Researcher: The target is a bacterial glycine cleavage system H protein: MKKFSKEHQWIEVAGDKGRMGITKYAAEQLGDIVYLELPSVGEQTTAGEPMALVESVKSTSDIYAPVSGEVLEVNEALGDAPELLNGNPEGDAWIAKLKLDHPGELDDLMTEEEYLAFVKEAN

The starting nanobody is: QLQLVESGGGLVQAGGSMRLSCAASGSISRYMMGWHRQAPGKQRELVAAIGTRLTFYDDSVKGRFTISRDNTKNTVYLQMNSLKVEDTAVYYCAREDSLTDFKMYWGQGTQVTVSS

Co-folded model of the target and the binder:
């Protein structure tokens, strides 16, 4: 199951675990990404609060937690090569894997169809 | 919520100098901060930005304007030298966030008027 936030994060969930990242739209809006501050393994996230920070040539943006949970794993390749987020942000450039504390929070997120309509309206 | 307050604007003769300040209500040390301006009848445009690693200047102000920050005071500055009449605008401080317009924080603006 894949869900999307208004802050342009995705989360893909199986059971009580998920992996998350930024959407393709977010990567396009940021432009050339030059830095990503990854969360720490073992860190607790709170839905809607910052969990990471991305810097591009045009901006800095918080990356918000789509759900509350524990960071199980981070994509260490992004520390060395943050520009991978410009290439495949919804695949190989996932940011963190989470254990979900409150699976019901997924109901506050958009389906892919809702998200695509949301970004189309914003343009 | 982050609040930004600009100060330092006013009337100045062409060729003169002026320094704008932007006081933030919270920490800005991790974020790219910018100065935008909006002249009458024109769209708001980014003039300069300062991040943790990068500094940006619009071509129209390069060599004349300098953006700086004091993270211990949560303050951003814009030093404007060799001012021209076309620099006349309302200047806005912002936290630069190209992803989420509703998360982008703006000040109320400070008027800069350059007379010939």

Where do they meet?

Modeller: The structures and binding outcomes here are all computed, and none is measured. Numbering runs sequentially along each chain, without an antibody scheme.

The site centres on the target's L53 to Y64 stretch, two strands joined by a loop. In the binder's CDR1, R30 forms a salt bridge with target E37, and M32 rests against K58, S59 and T60. CDR2 meets target Y35, E55 and V57. In CDR3, L99 lies against target S61 and the helix residues A26 and L30. Each variant is compared with the template, the best design so far.

Researcher: What does G51Y/S98T do to the binder?

Modeller: It is predicted to diminish binding. G51 in CDR2 only grazes target E55, while S98 in CDR3 hydrogen-bonds to target S59 and the Q29 backbone. The variant cannot be placed reliably. Added bulk may crowd either spot, but neither edit can be singled out.

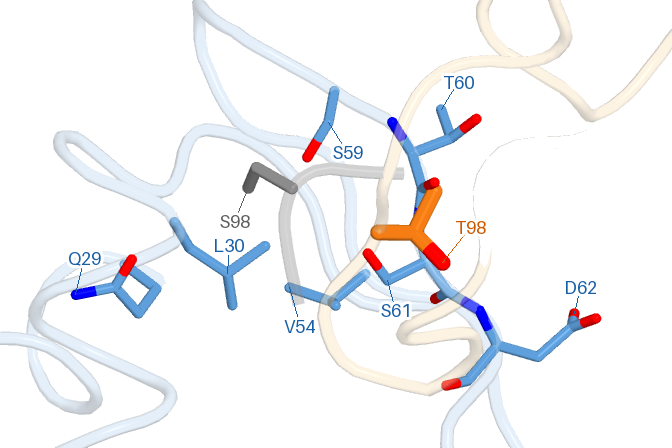
S98T laid onto the template's pose, with the old side chain gray, the new one orange and target residues, including Q29 and S59, blue. Throughout, dashed lines are the polar contacts of just the one model drawn; only those that persist from model to model count as bonds in the text.

Researcher: And E96F, in CDR3?

Modeller: This variant is predicted to bind worse. E96 shares a backbone-to-backbone hydrogen bond with target T60. With phenylalanine there is no dependable pose, so perhaps the ring fits poorly in this arrangement of the loop.

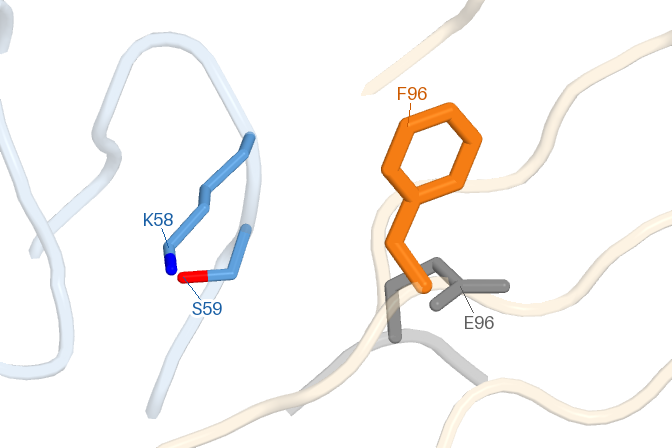
E96F beside target K58 and S59.

Researcher: What about D97G, next door?

Modeller: It is predicted to boost binding, and it enters the template. D97 touches and hydrogen-bonds to target S61, whereas G97 bonds through its backbone to S59. The pose shifts, possibly because glycine frees the backbone. Binder R30 trades its salt bridge with target E37 for one with D62, binder R53 gains a hydrogen bond to Y35, and binder T52 reaches T60. Binder Y31 loses its contact with L53 and its hydrogen bond to D62.

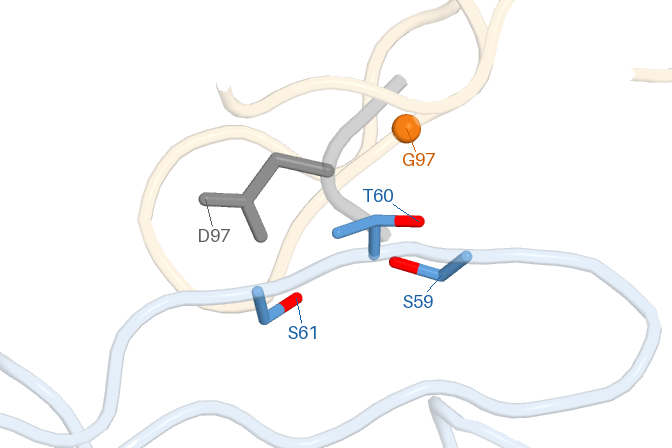
D97G with target S59, T60 and S61.

Researcher: How does G51S/L99R fare?

Modeller: It is predicted to bind far worse, and its placement is uncertain. In the template, L99 nestles against target A26, L30 and S61. A long, charged arginine probably suits that largely nonpolar patch badly, though G51S may contribute too.

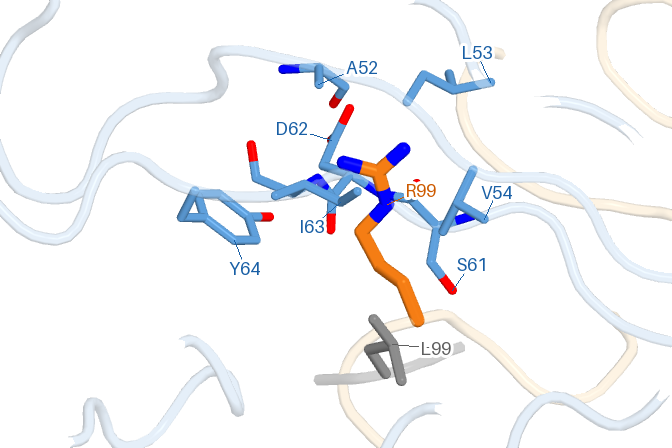
L99R laid onto the template's pose, near target V54, S61 and I63.

Researcher: What happens with M32Y/T100A?

Modeller: The pair is predicted to diminish binding. Binder M32 spans target E55, V57, K58 and S59, while tyrosine meets just S59 and T60. In CDR3, alanine keeps T100's contact with target Y64 but loses E7, and L99 gains target I63. A rigid ring may follow the target loop less well than methionine, but the edits are not separated here.

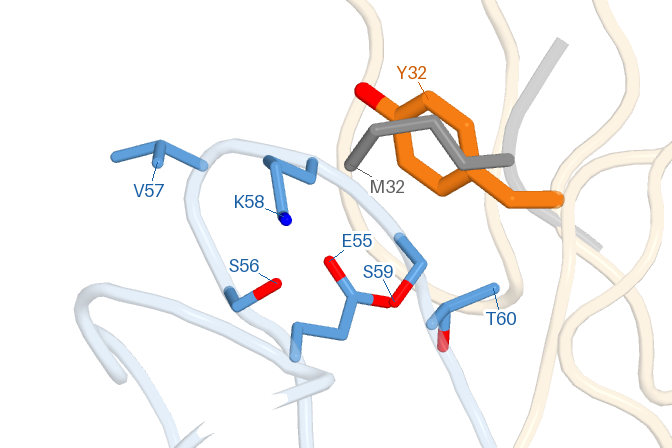
M32Y along target E55 to T60.

Researcher: And L54R, in CDR2?

Modeller: Binding is predicted to be worse. Leucine touches target V34 and E55, with a backbone hydrogen bond to E55. Arginine lies against V34 and Y35 instead, forming no salt bridge with E55 despite the opposite charges. Binder G97 also loses its bond to target S59, and binder T52 moves from T60 to L53. The lost hydrogen bonds may explain the decline.

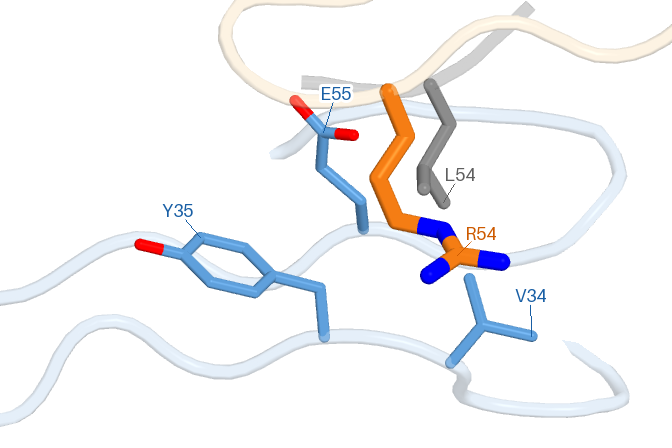
L54R with target V34, Y35 and E55.

Researcher: What does L99I/F102L do in CDR3?

Modeller: Predicted binding is about the same, so the template stays. Isoleucine retains leucine's contacts and adds a backbone hydrogen bond to target H8. Binder F102 touches target H8, Y25 and Q29, whereas leucine reaches only Q29, and binder T52 leaves T60. Either both edits are tolerated or their effects cancel.

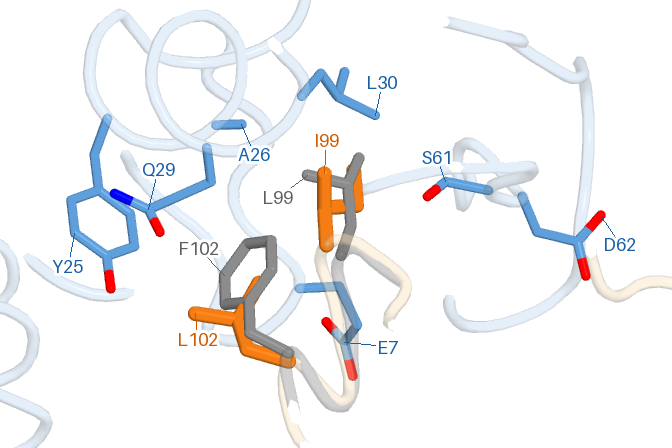
L99I/F102L near target Y25, A26, Q29, L30 and S61.

Researcher: How about G51L/L99V?

Modeller: It is predicted to diminish binding sharply, leaving no trustworthy pose. Valine may be too short to span target A26, L30 and S61, or leucine may not fit where binder G51 skims target E55 and T60. Both could apply.

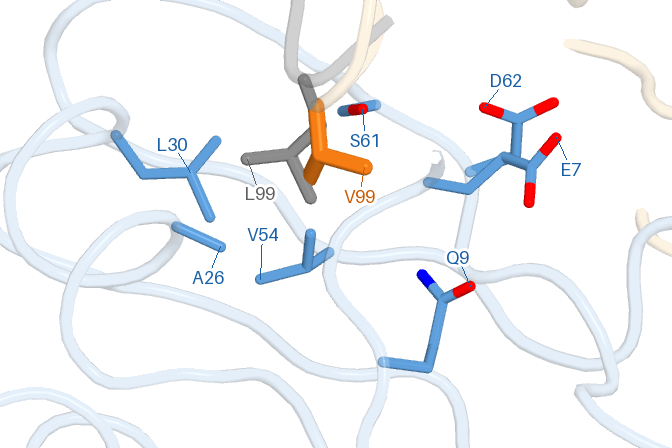
L99V among target A26, L30, V54 and S61.

Researcher: And R30K/L99N?

Modeller: This variant is predicted to bind far worse, with no reliable contacts to inspect. Lysine keeps the charge that binder R30 pairs with target D62, while asparagine brings a polar amide to the patch at target A26 and L30. Chemistry makes L99N the likelier cause, but that is an inference.

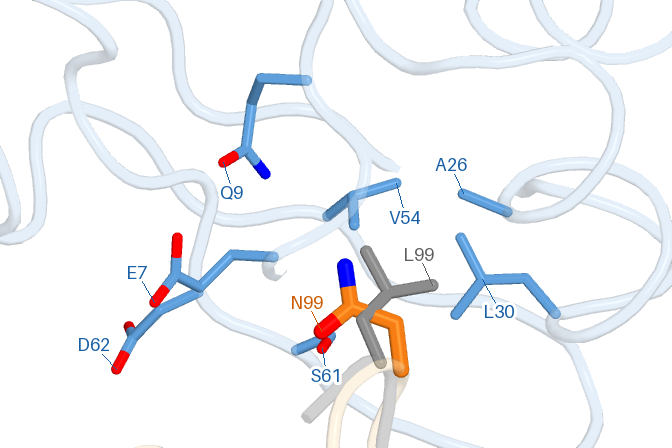
L99N among target A26, L30, V54 and S61.

Researcher: What comes of L54H?

Modeller: It is predicted to leave binding essentially unchanged and is not carried forward. Histidine keeps the contact with target V34 and the backbone bond to E55, and replaces packing against E55 with a further hydrogen bond. Binder T52 loses touch with target T60. The exchange appears roughly even.

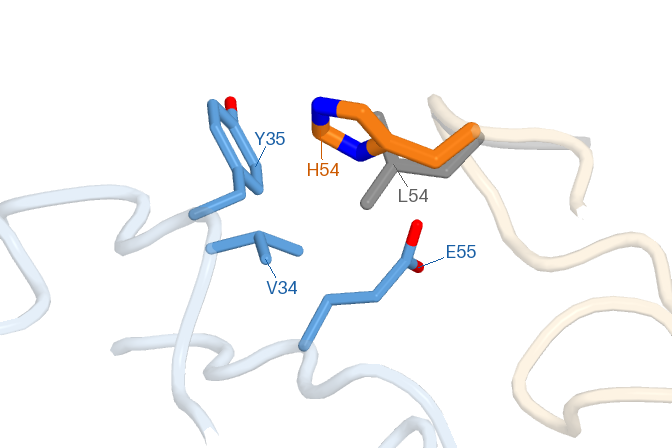
L54H with target V34, Y35 and E55.

Researcher: What about M32Y/T52L?

Modeller: Together they are predicted to diminish binding greatly. In the template, M32 lies along target E55 and the following loop, while T52 touches target T60 and bonds through its backbone to E55. The variant has no clear pose. Enlarging both may overcrowd this surface, though their shares are unknown.

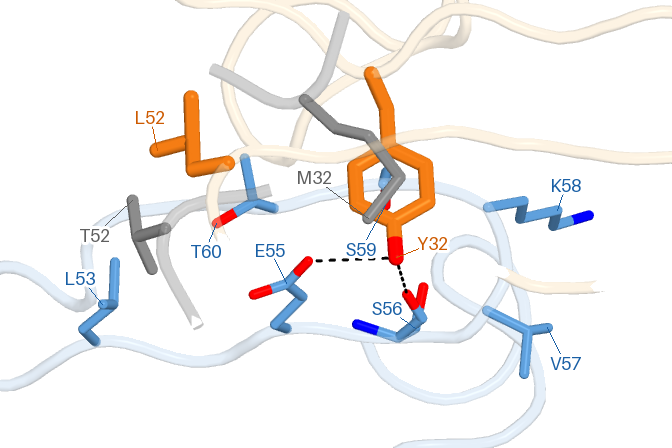
M32Y/T52L near target L53 and E55 to T60.

Researcher: How does E96F fare on the template carrying G97?

Modeller: Here it is predicted to bind far better, and it becomes the template. E96 now only brushes target K58, whereas phenylalanine packs against it, plausibly along the lysine's hydrocarbon stem. Binder L99 gains target I63, and binder T100 loses E7. The same edit lowers predicted binding in the starting design, so its effect depends on D97G, perhaps because the shifted pose makes room for the ring.

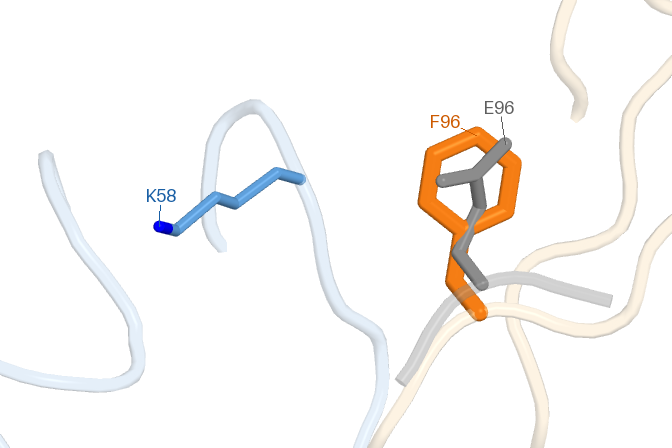
E96F beside target K58.

Researcher: And R53K, in CDR2?

Modeller: Predicted binding holds about level, and the template keeps arginine. Lysine still rests on target Y35 and retains the backbone bond to E55. It lacks arginine's hydrogen bond to Y35, which suggests that bond adds little.

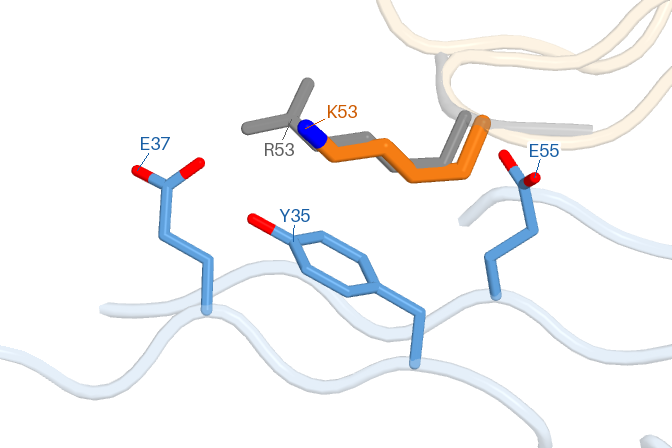
R53K with target Y35, E37 and E55.

Researcher: What does M32F do?

Modeller: It is predicted to bind much worse. Methionine contacts target E55 and V57 through T60, and with phenylalanine no convincing pose emerges. This edit stands alone, supporting the idea that the spot needs a flexible chain and accommodates a ring poorly.

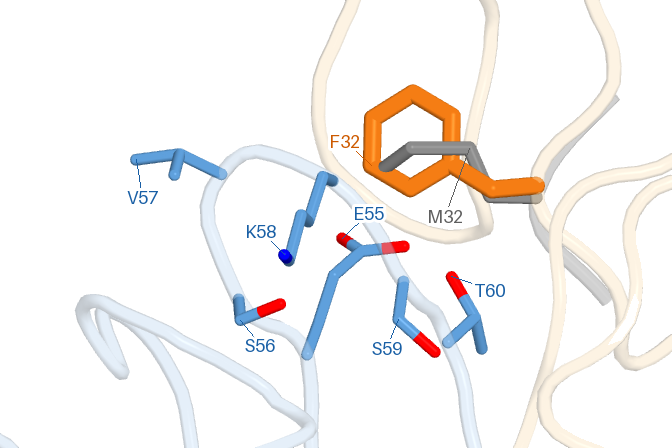
M32F along target E55 to T60.

Researcher: How about L54Y/T100A?

Modeller: The pair is predicted to boost binding, and both edits join the template. Tyrosine keeps leucine's contacts with target V34 and E55, reaches V57, and makes a backbone bond to E55 that the preceding template lacks. Alanine, like threonine, touches target Y64, while binder F102 loses Y25. Tyrosine's broader coverage is a plausible cause, but no variant isolates it.

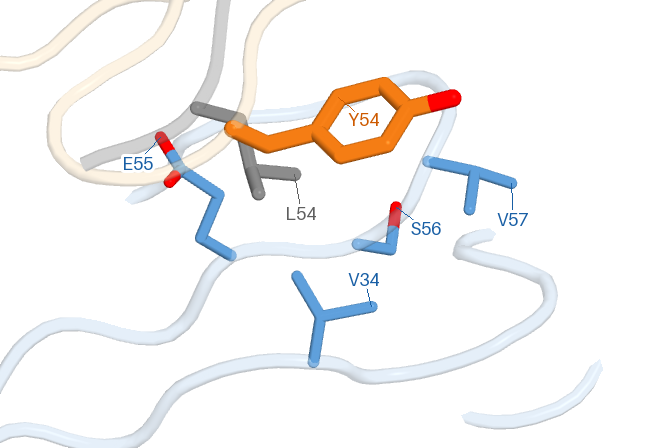
L54Y with target V34, E55, S56 and V57.

Researcher: And Y31K, in CDR1?

Modeller: Little change in binding is predicted, so Y31 stays. Either side chain makes only glancing contact with target T60, which probably explains why such different chemistry is tolerated. Elsewhere, binder F102 regains target Y25.

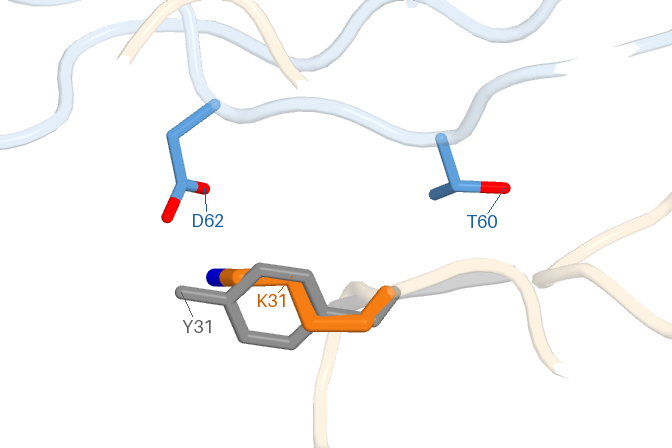
Y31K near target T60 and D62.

Researcher: Which design comes out best overall?

Modeller: The one carrying L54Y/E96F/D97G/T100A, which has a confidently modelled interface and is predicted to bind far better than the start: QLQLVESGGGLVQAGGSMRLSCAASGSISRYMMGWHRQAPGKQRELVAAIGTRYTFYDDSVKGRFTISRDNTKNTVYLQMNSLKVEDTAVYYCARFGSLADFKMYWGQGTQVTVSS

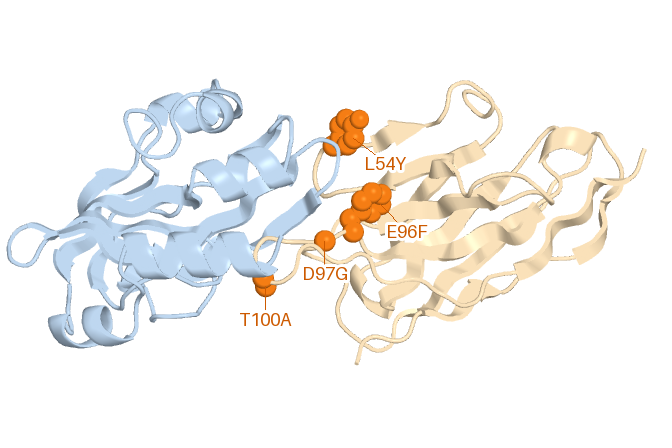
The whole final complex, with the target pale blue, the binder pale orange and side chains that differ from the start as orange spheres.

Researcher: What does this target want from a binder?

Modeller: The predictions favor nonpolar packing supported by backbone hydrogen bonds to target E55, S59 and S61. In the binder's CDR3, that means glycine at 97 together with phenylalanine at 96 against target K58. Position 99 favors leucine, or possibly isoleucine, against target A26 and L30.

In CDR1, they favor flexible methionine at 32 along the target loop, with R30 retained opposite target D62. In CDR2, arginine or lysine at 53 can lie against target Y35, and tyrosine at 54, accompanied by alanine at 100, covers target V34, E55 and V57.

They argue against rings at binder position 32, arginine at 54, and F96 while aspartate remains at 97. Replacing G51, or putting a shorter, polar or charged side chain at 99, also looks unfavorable, although that evidence comes only from paired edits.